Student: The target is urease subunit gamma from Nitrososphaerota (the sequence may be one domain of it), and the binder is a nanobody.
Target sequence: MIDIQIIIKGEKAQNSFSQKYYYPHESDEEIFFNSVQLVIARIEKKLKINLNEVLTIFLDFLVREHRKKRDIDEIKENLSKLLTHDQVLIGVPELVKKIEFSGRIDLNPKFTIVLNEPILIPEYIIKA
Starting nanobody: EVQLVESGGGLVQAGGSLRLSCVASGIDFTYGRLAWYRQPPGNERDWVATILLSGTDYADSVKGRFTVSRDNAKNTLYLQMNSLEPEDTATYYCWDILDKIWGQGTLVTVSS

Backbone model:
Amino acid sequence: MIDIQIIIKGEKAQNSFSQKYYYPHESDEEIFFNSVQLVIARIEKKLKINLNEVLTIFLDFLVREHRKKRDIDEIKENLSKLLTHDQVLIGVPELVKKIEFSGRIDLNPKFTIVLNEPILIPEYIIKA
Amino acid sequence: EVQLVESGGGLVQAGGSLRLSCVASGIDFTYGRLAWYRQPPGNERDWVATILLSGTDYADSVKGRFTVSRDNAKNTLYLQMNSLEPEDTATYYCWDILDKIWGQGTLVTVSS
Repeated sequence: MIDIQIIIKGEKAQNSFSQKYYYPHESDEEIFFNSVQLVIARIEKKLKINLNEVLTIFLDFLVREHRKKRDIDEIKENLSKLLTHDQVLIGVPELVKKIEFSGRIDLNPKFTIVLNEPILIPEYIIKA
Repeated sequence: EVQLVESGGGLVQAGGSLRLSCVASGIDFTYGRLAWYRQPPGNERDWVATILLSGTDYADSVKGRFTVSRDNAKNTLYLQMNSLEPEDTATYYCWDILDKIWGQGTLVTVSS
């Protein structure tokens, strides 16, 4: 079960919006995971991705790591290192200045994760 | 249990080639942020190469000679090392950036 609300704030205040991801059953989740595979295939072909595809990747990572019982602070840290400016369409980093994920996965307690400027400049990721 | 196991090291003459493998288990390779490091005898670990969703990057000392690749179906990271030089002598480690796990290392010795 996935029950997550995403709130996105851009550089301009009018570019804020929210989107709900609700997949109560495995058959519902399967539709989401099929879309994830399409986005991953685009990234592997070096194609740039749009805002919705960015959200798809972030949510999939969050769900997988949370189901592995990884600590929420660790998930937050790794989410902010997942994608770089070179992977996204022009303007996407300005649309995604802040992301808030809130809700629950499976029968686990509700949580909130807030990311500030989660799309990295490439130089930061090569020096782990 | 999360593990990285390197293999393919050995003794090779200068100018030769080796291919190292890093087999990952218990790791979600879909989002793998993986790197090769090396530790020359008596020195600290040095970054060699990184493979990401966005592509690959290399240390200046190995550009054009080393190539990193991955096979997601086999959960395996490769390092193809060509035109080896004695200064490439080191223990080579793979590193999972997301899980913060080192492999055990594989020794590469390049003789002149």

Tutor: Everything said here about structure and binding is what a structure prediction model leads us to expect, and real binding may differ.

Student: Counting straight along the nanobody chain, the first mutation is S54E, in CDR2. Ser54 makes a backbone hydrogen bond to the target's Lys46. What does glutamate do there?

Tutor: S54E is predicted to impair binding, so the starting design remains the running best. The model settles on no reliable pose, leaving no new contacts to read. Opposite charges at Glu54 and the target's Lys46 might have looked promising; perhaps the longer side chain is hard to accommodate.

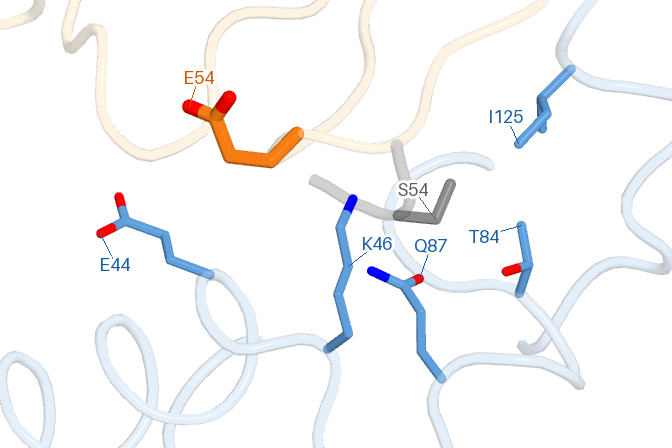
S54E, old side chain gray and new one orange, with the target's Glu44, Lys46, Thr84, Gln87 and Ile125 in blue; the variant is laid onto the earlier design's pose. Each close-up shows one of several predicted models, with close polar atoms joined by dashes; a bond that most other predictions lack is treated as absent in the text.

Student: Next, R33N in CDR1. Arg33 packs against the target's Lys81. Does a shorter, neutral residue help or hurt?

Tutor: The mutation is predicted to improve binding, and R33N enters the running best. Asn33 has no steady contact of its own with the target, so the gain probably comes from what is removed: a positive charge sitting against another positive charge.

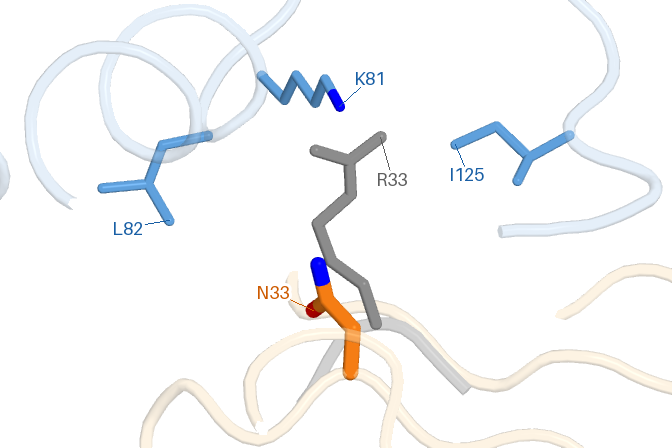
R33N, beside the target's Lys81, Leu82 and Ile125.

Student: Now a pair, Y31Q in CDR1 and D57V in CDR2. Tyr31 hydrogen-bonds to the target's Asp60 and packs on its Phe61, while Asp57 packs on its Tyr124.

Tutor: Together they are predicted to be very damaging, and the running best is unchanged. The interface is no longer modelled reliably. Glutamine is polar but has no aromatic ring to set against Phe61, which may matter, though the pair can't tell us which mutation does the harm.

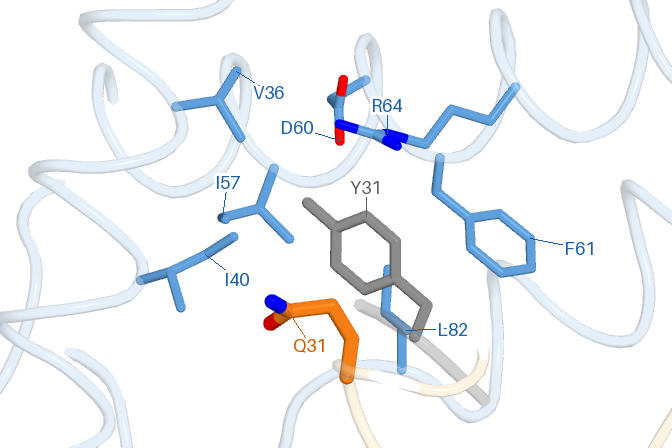
Y31Q, laid onto the earlier design's pose, with the target's Val36, Ile40, Ile57, Asp60, Phe61, Arg64 and Leu82.

Student: What about L98F in CDR3? Leu98 already packs on the target's Phe61.

Tutor: It is predicted to be tolerated, with binding about the same, so it isn't carried forward. Phe98 reaches the target's Phe61, Asn78 and Leu82, and the binder's Lys100 gains a salt bridge with Glu77. Meanwhile the binder's Thr30 loses its packing on the target's Ile40. Gains and losses may simply offset each other.

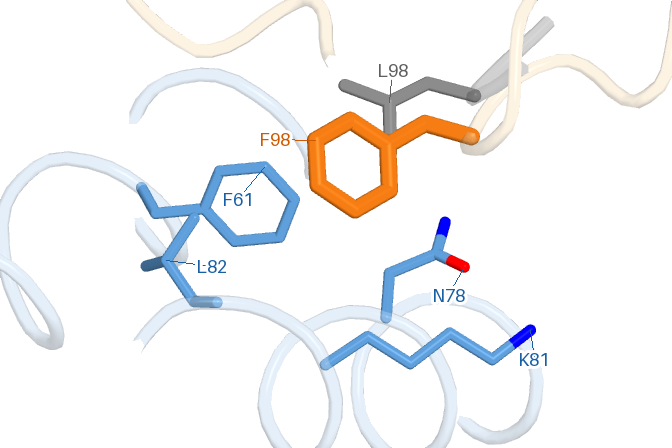
L98F, with the target's Phe61, Asn78, Lys81 and Leu82.

Student: Thr30 is the next position, with T30G in CDR1. Its side chain packs on the target's Ile40. Can glycine replace it?

Tutor: The predictions say no: this design is expected to bind far worse, and the running best keeps Thr30. No dependable pose emerges. Glycine has no side chain to offer Ile40 and makes the loop more flexible, and either could contribute.

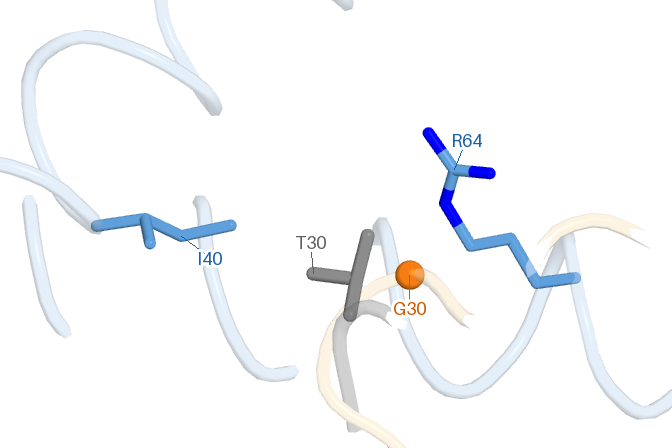
T30G, with the target's Ile40 and Arg64.

Student: Another pair: D57Y in CDR2 and D99N in CDR3. Asp57 packs on the target's Tyr124, and Asp99 forms a salt bridge with its Arg70.

Tutor: The pair is predicted to be advantageous, and both mutations join the running best. Tyr57 hydrogen-bonds to the target's Asp86 and packs on Pro122 and Ile126. Asn99 keeps a hydrogen bond to Arg70 in place of the salt bridge. Elsewhere, the binder's Asn33 now hydrogen-bonds to the backbone of Lys81, and Thr50 to the backbone of Ile126, on which it also packs. Tyrosine's large ring plausibly helps at 57, but the two mutations aren't separated.

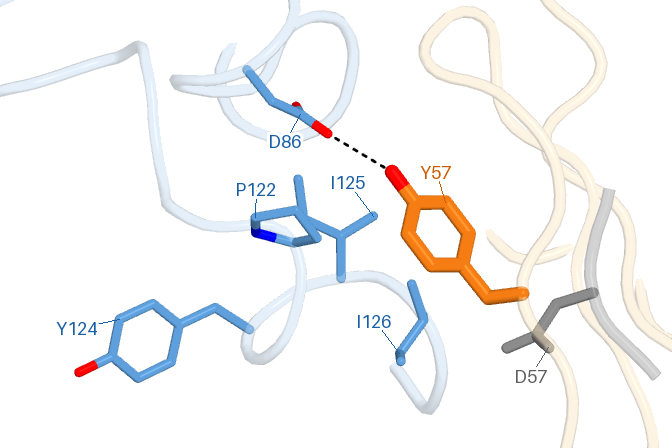
D57Y, with the target's Asp86, Pro122, Tyr124, Ile125 and Ile126.

Student: Then Y31D comes with I97M. Tyr31 hydrogen-bonds to the target's Asp60 and packs on Ile57, Asp60, Phe61, Arg64 and Leu82; Ile97, in CDR3, packs on Ala128.

Tutor: This design is predicted to bind far worse, so neither mutation is kept. Again the model finds no trustworthy pose. Aspartate loses the ring and brings a negative charge towards the target's negative Asp60, a likely problem. The share due to I97M is unknown.

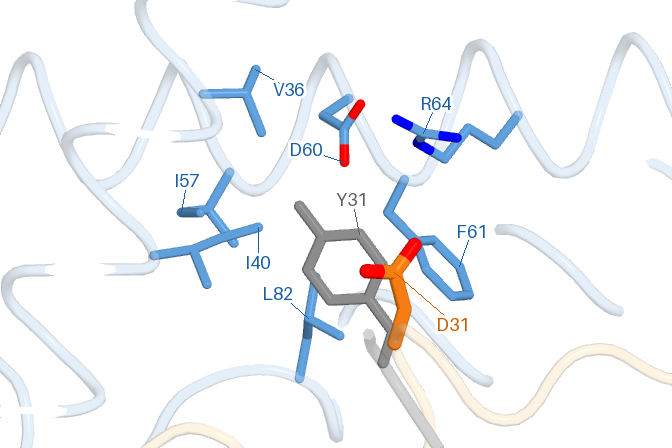
Y31D, with the target's Val36, Ile40, Ile57, Asp60, Phe61, Arg64 and Leu82.

Student: L52A and S54G, both in CDR2, are next. Leu52 packs on the target's Ile125, and Ser54 now packs on its Gln87.

Tutor: As a pair they are predicted to impair binding, and the running best stands. Ala52 has no steady contact with the target, while Gly54 makes a backbone hydrogen bond to Lys46. The binder's Thr50 stops packing on Ile126, and Tyr57 loses its hydrogen bond to Asp86. Alanine is probably too small to replace leucine against Ile125, but this design alone can't assign the blame.

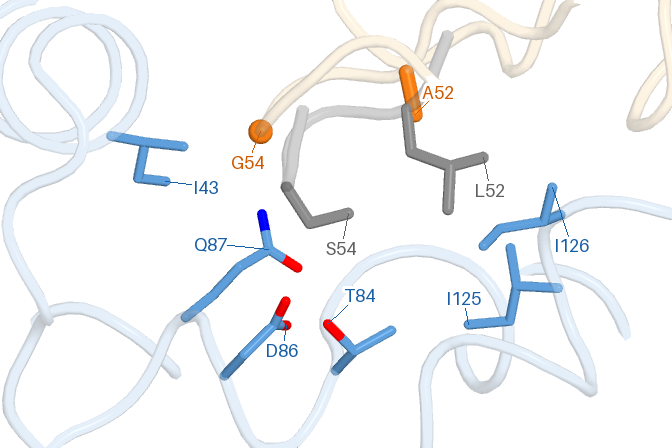
L52A and S54G, with the target's Ile43, Thr84, Asp86, Gln87, Ile125 and Ile126.

Student: So what if S54G is made by itself, again replacing the Ser54 that packs on the target's Gln87?

Tutor: Alone, it is predicted to improve binding, and it becomes part of the running best. That points to L52A as the harmful half of the previous pair. Gly54 makes only slight contact with the target's Ile43, Lys46 and Gln87. In CDR3, packing on Ala128 passes from the binder's Ile97 to its Trp95. These contacts don't clearly explain the gain; perhaps a smaller residue simply fits better.

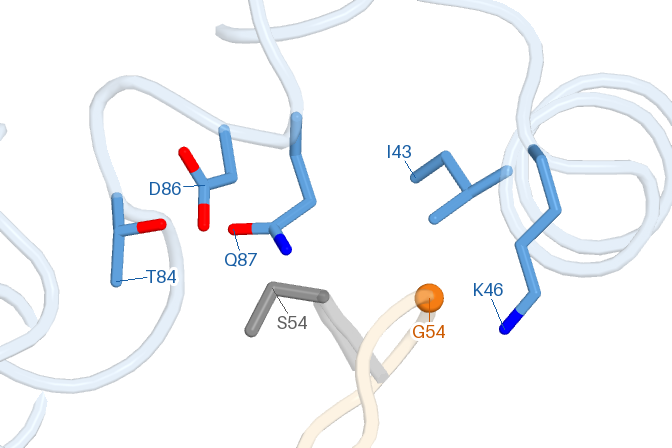
S54G, with the target's Ile43, Lys46, Thr84, Asp86 and Gln87.

Student: Next door is G55R, also in CDR2. Gly55 lies lightly against the target's Lys46 and Gln87. Asp86 is close too, so could arginine exploit it?

Tutor: It does reach Asp86, yet the mutation is predicted to impair binding and is dropped. Arg55 forms a salt bridge with Asp86, hydrogen-bonds to its backbone and packs on Gln87. The binder's Leu53 adds a backbone hydrogen bond to Gln87, but Trp95 no longer packs on Ala128. The new contacts don't account for the result; the cost of fitting a long side chain may outweigh them.

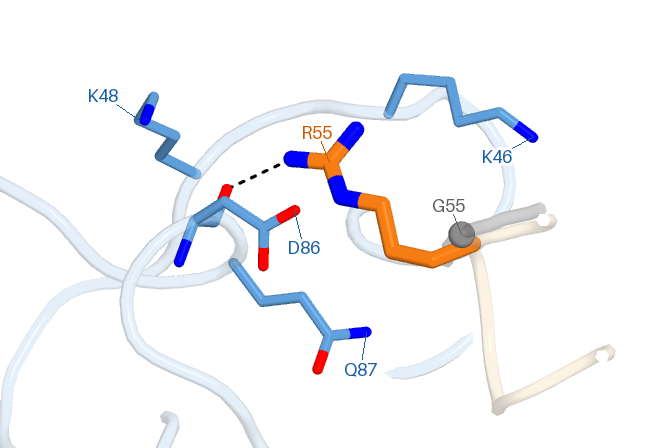
G55R, with the target's Lys46, Lys48, Asp86 and Gln87.

Student: And G54K? Gly54 has only those light contacts with the target's Ile43, Lys46 and Gln87.

Tutor: Lysine is predicted to bind worse, so Gly54 stays in the running best. Lys54 hydrogen-bonds to the backbone of the target's Lys46 and Asp86, and packs on Lys46 and Gln87. Like charges at Lys54 and Lys46 might seem to blame, but the oppositely charged Glu54 also did poorly. Size is the more consistent explanation.

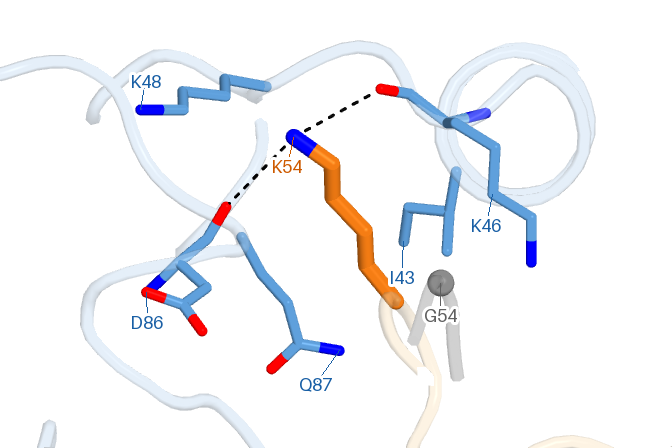
G54K, with the target's Ile43, Lys46, Lys48, Asp86 and Gln87.

Student: L53F, still in CDR2, puts a ring where Leu53 packs on the target's Ile43. Shouldn't more greasy surface help?

Tutor: Not according to the predictions, which have it impairing binding; the running best retains Leu53. Phe53 packs on the target's Ile40, Ile43, Ile57 and Leu83, so it touches more and still falls short. The contacts don't show why, though the bulkier ring may fit at some cost.

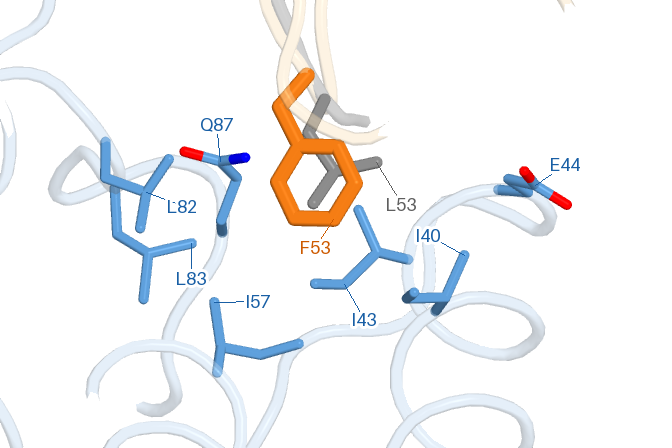
L53F, with the target's Ile40, Ile43, Glu44, Ile57, Leu82, Leu83 and Gln87.

Student: Y31I is paired with G55E. Tyr31 packs on the target's Ile57, Asp60, Phe61 and Leu82 and hydrogen-bonds to Asp60; Gly55 barely meets Lys46 and Gln87.

Tutor: The combination is predicted to be severely damaging, and nothing is carried forward. The pose is too uncertain to read. Isoleucine is greasy, but it has neither tyrosine's ring nor a hydroxyl to hydrogen-bond with Asp60. That may explain part of the loss, with G55E's part unresolved.

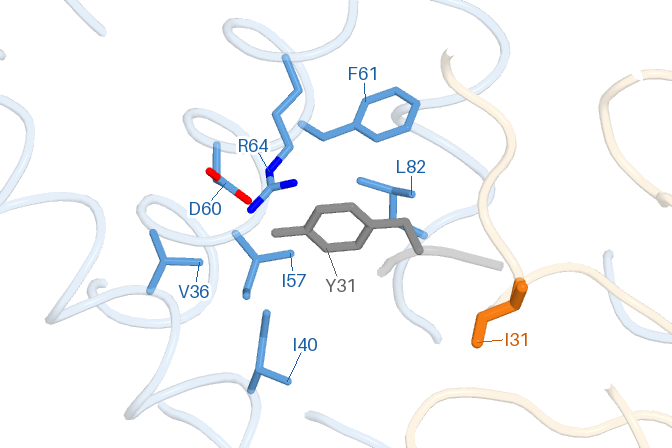
Y31I, laid onto the earlier design's pose, with the target's Val36, Ile40, Ile57, Asp60, Phe61, Arg64 and Leu82.

Student: Position 54 again, with G54H. Does histidine do any better than glycine's slight touch on Ile43, Lys46 and Gln87?

Tutor: Binding is predicted to be far worse, so glycine remains. The whole pose shifts: His54 packs on the target's Thr84 and Gln87, the binder's Leu53 packs on Leu82, and Leu98 gains a backbone hydrogen bond to Arg70. In exchange, Asn33 loses its hydrogen bond to the backbone of Lys81, and both Trp47 and Thr50 stop packing on Ile126. A bulky side chain at 54 may be what displaces the binder.

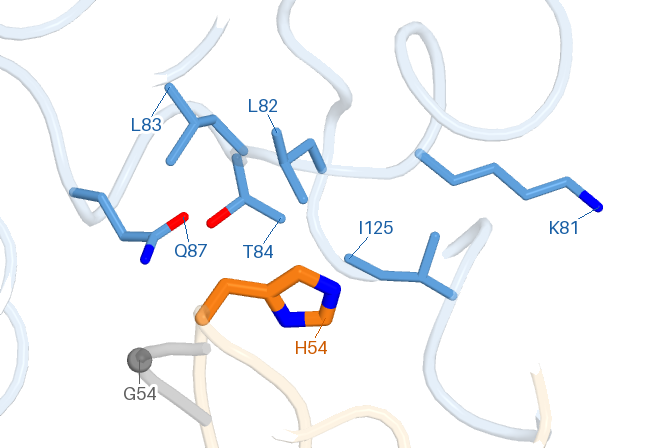
G54H, with the old binder laid onto the new pose and the target's Lys81, Leu82, Leu83, Thr84, Gln87 and Ile125.

Student: T50I in CDR2 looks gentle. Thr50 hydrogen-bonds to the backbone of the target's Ile126 and packs on that residue.

Tutor: Even so, it is predicted to be highly damaging, and the running best keeps threonine. Ile50 still packs on Ile126, but its side chain can't hydrogen-bond, which is the likely weakness. Around it, the binder's Tyr37 picks up a hydrogen bond to the Ile126 backbone and Tyr57 packs on Asp86 instead of Ile126. Trp47 loses Lys127, and Trp95 loses Ala128.

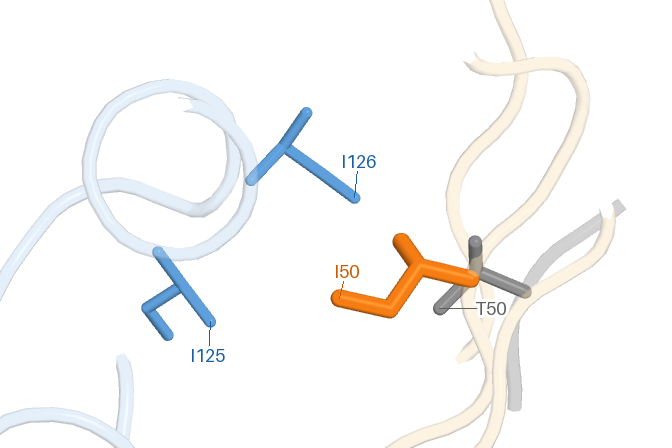
T50I, with the target's Ile125 and Ile126.

Student: I97V is a small trim in CDR3. Ile97 only grazes the target's Lys81, Ile125 and Ile126.

Tutor: The trim is predicted to be advantageous, and I97V joins the running best. Val97 packs on the target's Ala128, and the binder's Tyr57 gains a hydrogen bond to Gln87. Tyr31 gives up its packing on Leu82 and Trp95 its packing on Ala128, while the binder's Lys100 no longer sits close to the like-charged Lys81. The slightly smaller side chain may suit this spot better.

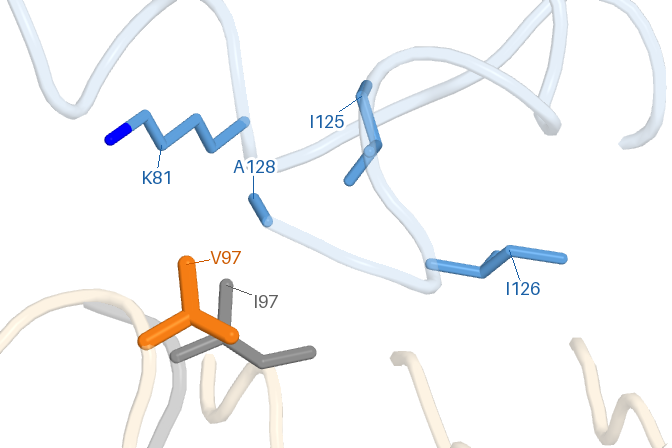
I97V, with the target's Lys81, Ile125, Ile126 and Ala128.

Student: T30A and T50Y arrive together. Thr30 now lightly touches the target's Ile40 and Arg64; Thr50 still hydrogen-bonds to the Ile126 backbone and packs on Ile126.

Tutor: The pair is predicted to bind far worse, leaving the running best as it was. Ala30 makes no steady contact. Tyr50 packs on the target's Ile125 and Ile126 but doesn't replace threonine's hydrogen bond, a plausible part of the loss. The binder's Trp47 also loses its hydrogen bond to the Ile126 backbone and its packing on Lys127, and Tyr57 its hydrogen bond to Gln87. New backbone hydrogen bonds, from Leu53 to Gln87 and from Gly54 to Lys46, don't compensate. The two mutations can't be separated.

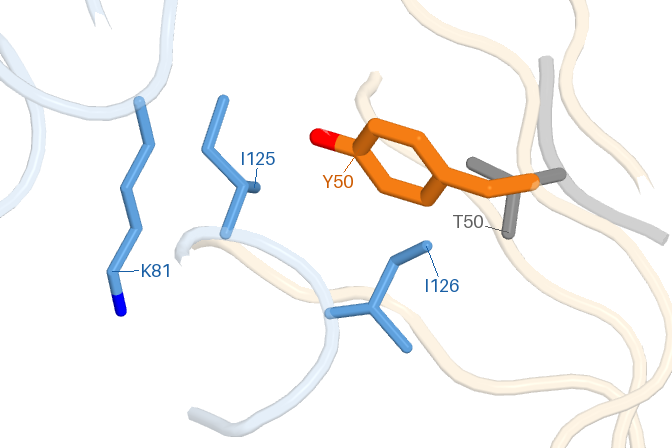
T50Y, with the target's Lys81, Ile125 and Ile126.

Student: And T50R with G54V? The old contacts are Thr50's with the target's Ile126, and Gly54's faint ones with Ile43, Lys46 and Gln87.

Tutor: This too is predicted to impair binding badly, and neither mutation is kept. Arg50 hydrogen-bonds to the backbone of Ile125 and packs there, so threonine's contacts with Ile126 are gone; Val54 packs on Ile43 and Gln87. The binder's Trp47 again loses its hold on the Ile126 backbone and Lys127, and Tyr57 its hydrogen bond to Gln87. Losing the Ile126 contacts may well matter, but the pair shares the blame.

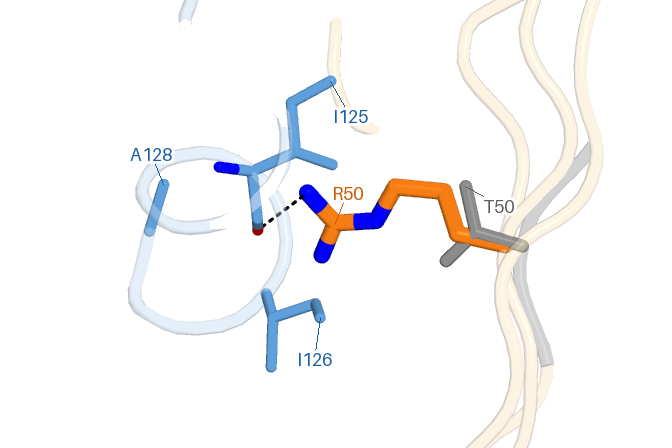
T50R, with the target's Ile125, Ile126 and Ala128.

Student: Which design leads overall, then?

Tutor: The one completed by I97V. It carries R33N, S54G, D57Y, I97V and D99N, and is predicted to bind far better than the starting design.
Final nanobody: EVQLVESGGGLVQAGGSLRLSCVASGIDFTYGNLAWYRQPPGNERDWVATILLGGTYYADSVKGRFTVSRDNAKNTLYLQMNSLEPEDTATYYCWDVLNKIWGQGTLVTVSS

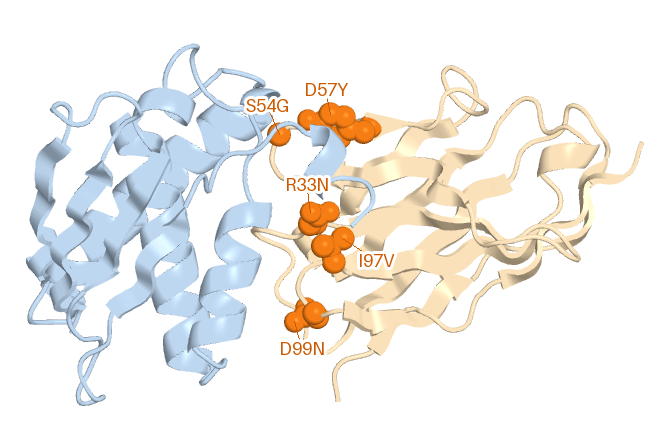
The whole final complex, target pale blue and binder pale orange, with the side chains that differ from the start as orange spheres.

Student: What does this target want from a binder?

Tutor: The predictions favor a tyrosine at 31, set among the target's Ile57, Asp60 and Phe61; every replacement does badly, though always alongside another mutation. They favor threonine at 50, small enough to pack on Ile126 and able to hydrogen-bond to its backbone; T50I alone shows how costly a change can be. Leucines suit 52, against Ile125, and 53, against Ile40 and Ile43. Threonine is preferred to glycine at 30.

In CDR3, valine at 97 suits Ala128, while leucine and phenylalanine do about equally well at 98. Tyrosine at 57 and asparagine at 99 look favorable, but only as a pair. At 33, avoid a positive charge facing Lys81. Keep 54 very small, since glutamate, lysine and histidine each do worse there, and keep glycine at 55 rather than arginine. Extra contacts, even a salt bridge, don't guarantee a better predicted binder.